The target is the bacterial addiction module toxin RelE.

Target sequence: MRPQAELDIDEAYRWYEMQRDGLGDAFLQSVSDALERIKENPDGYQLIDGQKRRVLLHGFPYSLFFTIVDETVAVLGCFHASRNPTVWKKRR

Starting nanobody: EVQLVESGGGVVQPGGSLRLSCAASGFTFSDYFMSWVRQAPGKGPEWVSWITHLYGGKFYADSVKGRFTISRDNSKNTLYLQMNSLRPEDTALYYCARDVYIIHLGGPGYSSQGTLVTVSS

The predicted pose of the binder on its target:
């Protein structure tokens, strides 16, 4: 996972924990579930911009953005569904 | 070079406890998520737990939730896994990893030997 994607996730975690104790933990569970779905079928997610793919988090209005390089999944970012597409399109 | 060295494994009876340690070097430990991955014989790798680097977020697989506790000490560049109420199905080779998720394994994305945990009567 790219360091910037880790920062995206940690900032979202903090925000959800500020809303209610345990909500940040639920958010991290949703991230892990999405990573497992990618692991099971990485090519099963449609290309959305050149080499980039997207997976929705279940239960939260966020998506993970990733690419596949040499049979390795690289998570580029984790963004709220309302964020401007230019933010994740700049991630490499 | 990135180095991760696991320790603390051993043989323990069901219901017992072990504490795993992972000594990290070759990178700025406090800037990264850290994780524990286990692999039972004949099975694929399973992400057991991971911990965020800024705000202390922790993930646990359902199979270990309530029994295992992940922690880190950034001043010692060390990651820990406290394993309580151990069960035979926890028997595996345990690795620490800097990356939370490594899809592929044909080459070492991390070059650690792991530490073996055996839970048997």
């Amino acid at each position: 996972m790219r360091p910037q994607a880790e920062l995206d996730i940690d900032e979202a975690y903090r925000w959800y924990e500020m809303q209610r104790d345990g909500l940040g933990d639920a958010f991290l569970q949703s991230v892990s579930d999405a990573l497992e779905r990618i692991k099971e079928n990485p090519d099963g997610y449609q290309l959305i911009d050149g080499q980039k793919r997207r997976v929705l988090l279940h239960g939260f209005p966020y998506s993970l953005f990733f690419t596949i390089v040499d049979e390795t999944v690289a998570v580029l970012g984790c963004f709220h569904a309302s964020r401007n597409p230019t933010v994740w399109k700049k991630r490499r | 070079e990135v180095q991760l060295v696991e320790s603390g494994g051993g043989v323990v009876q069901p219901g017992g406890s072990l504490r795993l340690s992972c000594a990290a070097s070759g990178f700025t430990f406090s800037d990264y998520f850290m994780s524990w991955v286990r692999q039972a014989p004949g099975k694929g790798p399973e992400w057991v737990s991971w911990i965020t680097h800024l705000y202390g977020g922790k993930f646990y697989a359902d199979s270990v939730k309530g029994r295992f506790t992940i922690s880190r000490d950034n001043s010692k560049n060390t990651l820990y896994l406290q394993m309580n109420s151990l069960r035979p199905e926890d028997t595996a080779l345990y690795y620490c990893a800097r990356d939370v998720y490594i899809i592929h394994l044909g080459g070492p994305g991390y070059s650690s030997q792991g530490t073996l945990v055996t839970v048997s009567s």

All structures and outcomes here are computed rather than measured, so real binding may differ.

Claim: with Y55->I and F59->L (numbered sequentially along the chain), the nanobody binds about as well as before. True or false?

Result: False; predicted binding is far worse. Binder Y55 lay against target D10, E11, Y13 and R14, and binder F59 against target Q29 and S32. The variant finds no reliable pose, perhaps because branched side chains cover these helical surfaces less well than rings.

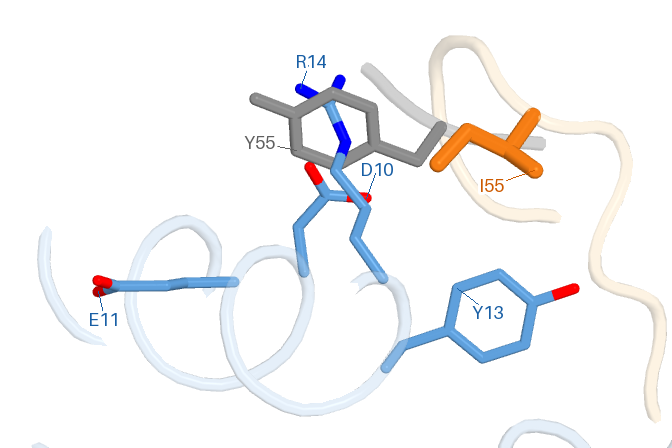
Y55->I beside target D10, E11, Y13 and R14, with the old side chain gray, the new orange and target residues blue. Only one of the repeated predictions is pictured each time, with dashes for its possible hydrogen bonds; the text counts only contacts that most of the models share.

Is F33->Y with Y101->N an upgrade over the running best?

Result: No, it's a large predicted downgrade. Binder F33 nestled against target E6, I9 and D10, while binder Y101 covered target L35 and E36. Placement is now uncertain. Both edits add polarity, which may be costly to bury.

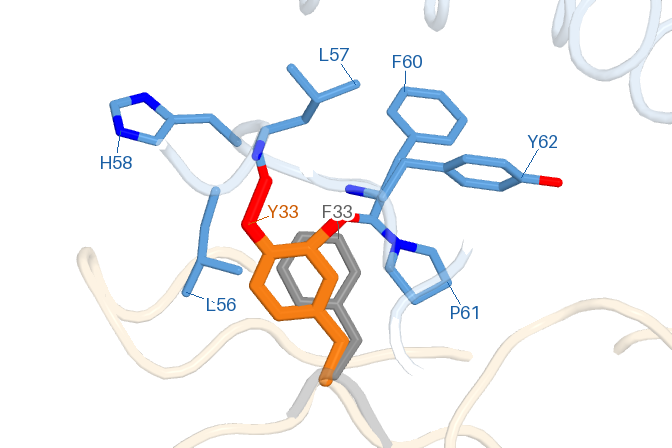
F33->Y with target L56, L57, H58, F60, P61 and Y62, the old binder overlaid on the new pose.

What is the expected affinity change for L54->N with I103->Q?

Result: A large decrease. Binder L54 made a backbone hydrogen bond to target D10, and binder I103 touched target I38, K39 and V73. No convincing complex emerges with the amides, which may suit that largely greasy second patch poorly.

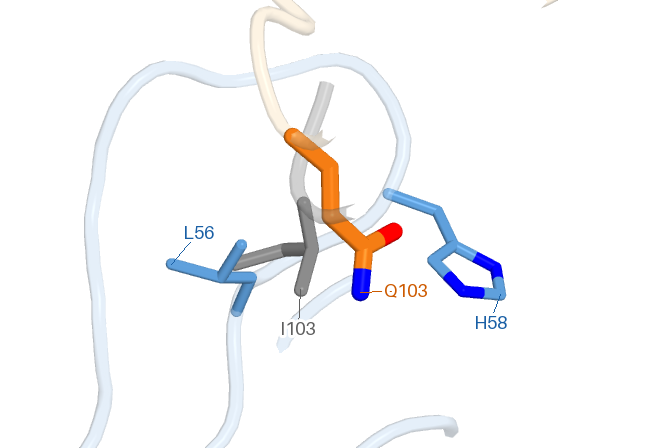
I103->Q with target L56 and H58, the old binder overlaid on the new pose.

Does Y55->F with Y101->L make the binder stick better?

Result: No, modelled binding is much worse. Binder F55 keeps the tyrosine's contacts, while L101 keeps target L35 and trades E36 for V73 and V75. Binder W47 gains target L35, but binder H53 loses its backbone hydrogen bond to target D10, a possible cause of the drop.

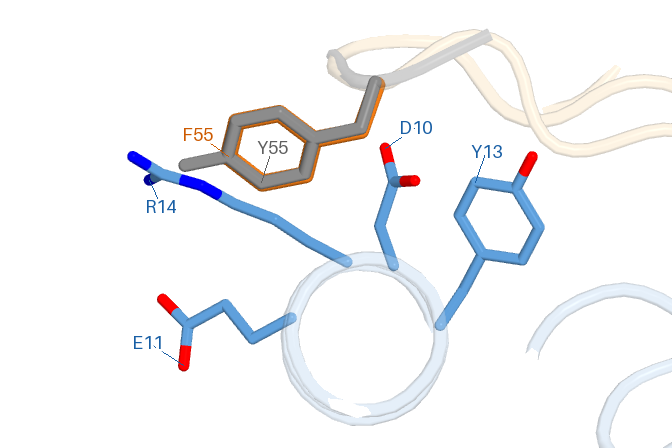
Y55->F beside target D10, E11, Y13 and R14.

Is W50->M with I103->M expected to keep, gain or lose binding?

Result: Likely to lose a lot. Binder W50 spanned target L28, V31 and S32 on a helix, and binder I103 met target I38, K39 and V73. Flexible methionines may fill these spaces poorly, and the pose becomes unreliable.

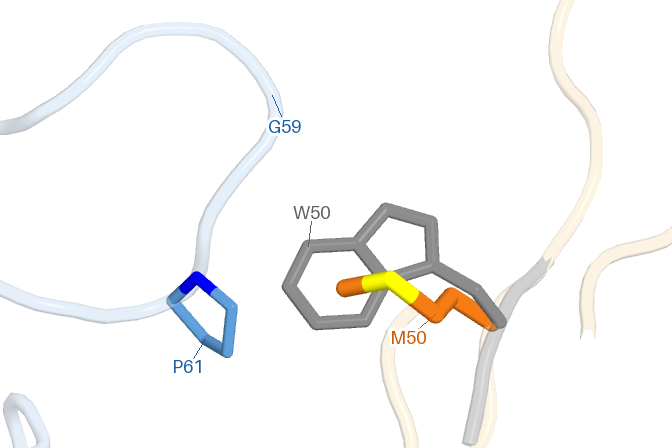
W50->M with target G59 and P61, the old binder overlaid on the new pose.

Is the variant with K58->R and H104->N worse at binding than the running best?

Result: No, it is predicted to be about equivalent, and the start stays. Binder position 58 only grazes target D25 and L28 with either side chain. Binder 104 gives up target E71 and brushes T72, suggesting some tolerance there.

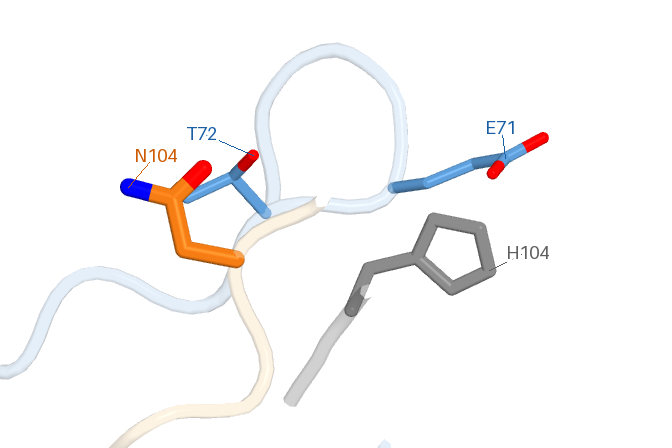
H104->N beside target E71 and T72.

Claim: Y55->Q with Y101->Q leaves binding about the same. True or false?

Result: False; computed binding is far weaker. The binder's tyrosines covered helical patches around target Y13 and L35. Glutamines can hydrogen-bond but offer no broad, flat face, which may be why no clear pose results.

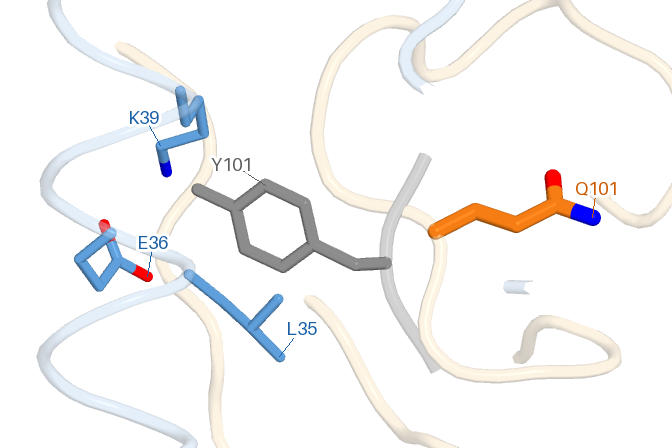
Y101->Q with target L35, E36 and K39.

Is L54->G with H104->K an upgrade?

Result: No, it's a steep predicted downgrade. Binder L54 bonded to target D10 and binder H104 rested on target E71, but the new contacts are uncertain. Glycine may loosen the loop holding target D10, though this step cannot separate the edits.

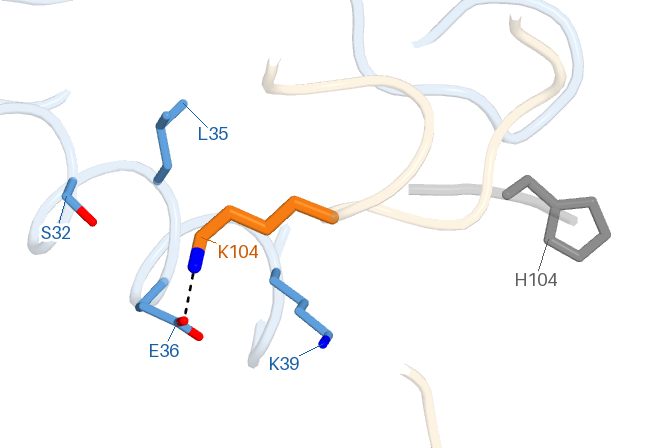
H104->K with target S32, L35, E36 and K39, the old binder overlaid on the new pose.

How is affinity expected to change with W50->R and L54->E?

Result: It falls sharply, with no dependable pose. Arginine puts a charge where the binder's tryptophan met hydrophobic target L28 and V31, and glutamate brings an acid near target D10. Either mismatch could be responsible.

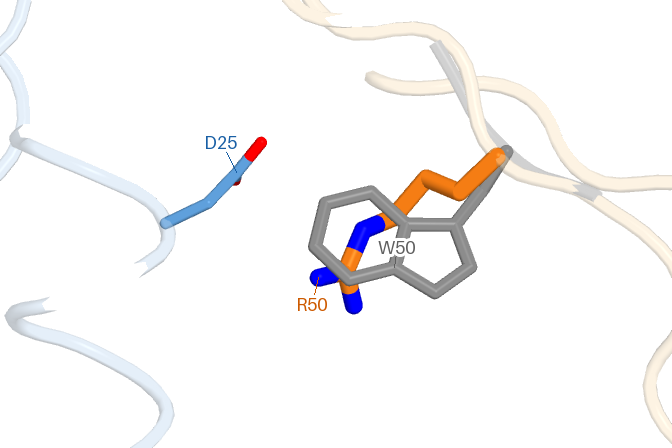
W50->R with target D25, the old binder overlaid on the new pose.

Does Y55->K with Y101->N help the binder stick?

Result: No, predicted binding is much worse, so the start remains the running best. The binder loses the rings that met target Y13 and L35 and has no settled placement. A positive charge near target D10 and E11 apparently cannot compensate.

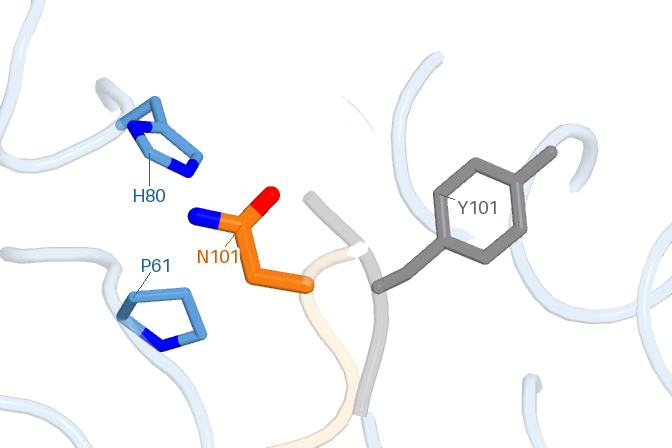
Y101->N with target P61 and H80, the old binder overlaid on the new pose.

Should we expect H53->A with I103->L to keep, gain or lose binding?

Result: Likely to gain, and both edits carry forward. Binder A53 keeps the backbone hydrogen bond to target D10 but no longer touches E6. Binder L103 makes no lasting contact, and binder Y101 leaves target E36. These losses don't explain the gain, though alanine might relieve crowding.

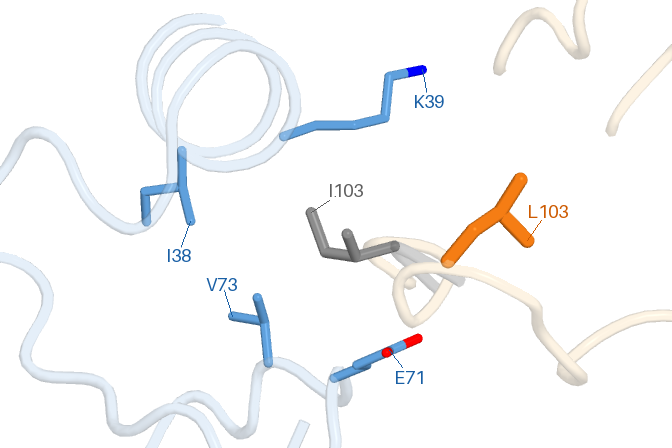
I103->L with target I38, K39, E71 and V73.

Is the variant with Y55->F and V100->P worse than the running best?

Result: Yes, its modelled binding is far worse. Binder F55 retains the tyrosine's contacts, while binder position 100 leaves target L35 and only skims M1 and E6. Binder Y101 gains packing and a hydrogen bond with target K39, hinting that proline reshapes the binder's CDR3 loop.

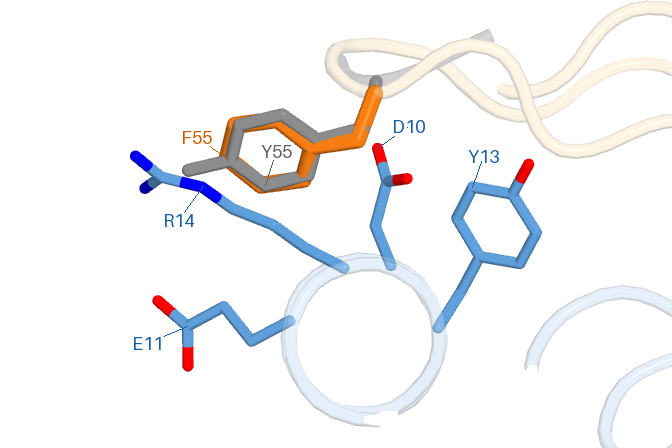
Y55->F beside target D10, E11, Y13 and R14.

Claim: the variant with L103->I and G109->K binds about as well as the running best. True or false?

Result: False; it is predicted to bind better and becomes the running best. Unlike leucine, the restored binder I103 settles against target L35, K39 and V73, with a backbone-to-backbone hydrogen bond to V73. Binder Y101 pairs likewise with target V75 and touches E6, and binder Y32 reaches target P3. Isoleucine favors extended backbones, which may help pairing with this target strand. Binder position 109 makes no stable contact before or after, but could act indirectly.

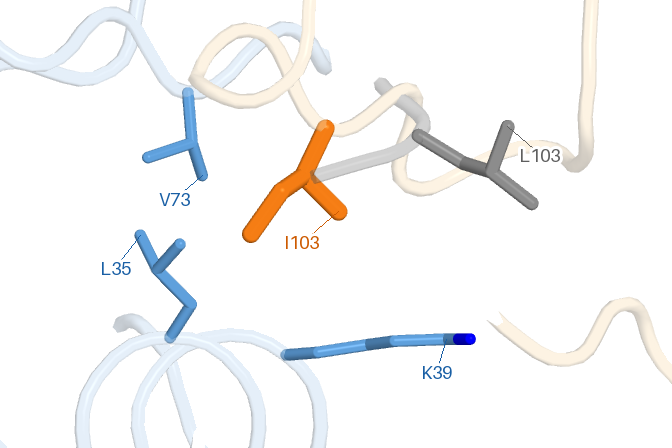
L103->I beside target L35, K39 and V73.

Is T52->N with Y101->H an upgrade over the running best?

Result: No, it's a major computed downgrade, with no trustworthy pose. Binder T52 hydrogen-bonded to target D10 and touched L28, a mixed role that asparagine may fill poorly. Histidine also offers target V75 less hydrophobic surface than tyrosine did.

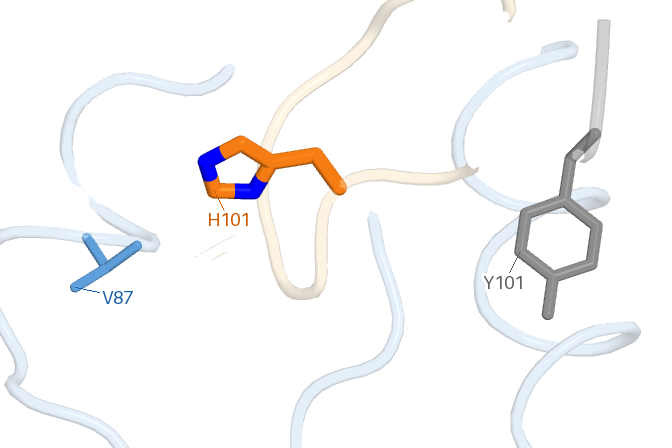
Y101->H with target V87, the old binder overlaid on the new pose.

What affinity change is expected from L54->F with G106->R?

Result: A decrease. Binder F54 adds packing against target L7 and D10, and binder R106 forms a salt bridge with target E71, which glycine only grazed. However, binder Y32 loses target P3, binder W50 loses target V31, and binder Y101 loses its backbone bond to target V75. Those losses seem to outweigh the local gains.

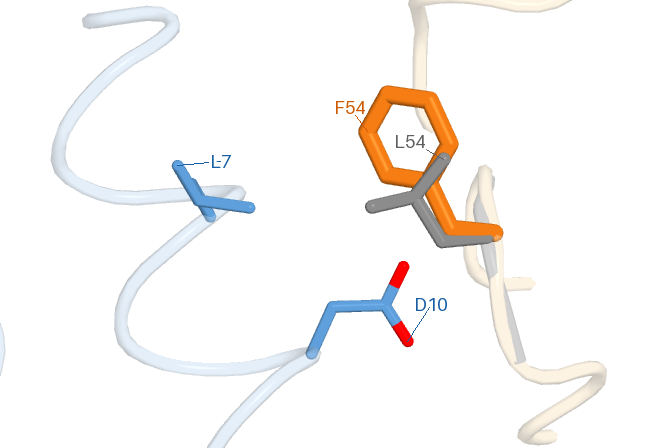
L54->F beside target L7 and D10.

Does Y55->F with Y101->L make the current running best stick better?

Result: Yes, predicted binding improves, and both edits stay. Binder F55 preserves the tyrosine's contacts. Binder L101 keeps target E6 and V75, including the backbone bond, and adds hydrophobic A5, I9 and L35. Binder L54 also gains target R2, and binder H104 hydrogen-bonds to target T72. This same pair fared far worse on the starting design, so its value appears to depend on binder A53, K109 or both.

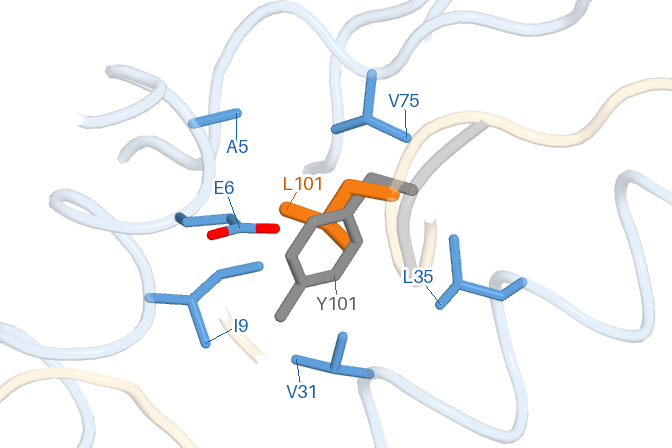
Y101->L among target A5, E6, I9, V31, L35 and V75.

That variant is the overall best. It carries H53->A, Y55->F, Y101->L and G109->K, and is predicted to bind far better than the start.

Final sequence: EVQLVESGGGVVQPGGSLRLSCAASGFTFSDYFMSWVRQAPGKGPEWVSWITALFGGKFYADSVKGRFTISRDNSKNTLYLQMNSLRPEDTALYYCARDVLIIHLGGPKYSSQGTLVTVSS

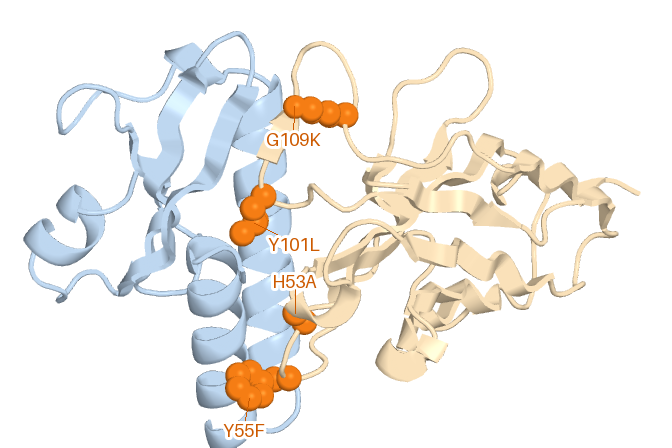
The final complex, with the target pale blue, the binder pale orange and side chains that differ from the start as orange spheres.

Along RelE's helices, the predictions favor aromatic cover: binder F33 against target E6, I9 and D10, binder W50 and F59 around target S32, and a ring at binder 55 against target Y13 and R14. They also favor keeping target D10 hydrogen-bonded by binder T52 and the backbone of positions 53 to 55, with a small side chain at 53.

At the target's strand, they favor backbone pairing: binder L101, I103 and L105 bond to target V75, V73 and E71, while their branched hydrophobic side chains pack nearby. Leucine at binder 101 is favored only in the design carrying A53 and K109.

Because the edits came in pairs, individual blame is tentative. Still, the predictions argue against polar or charged replacements at the binder's main packing positions, glycine at 54, proline at 100, and new edge contacts that come at the cost of strand pairing.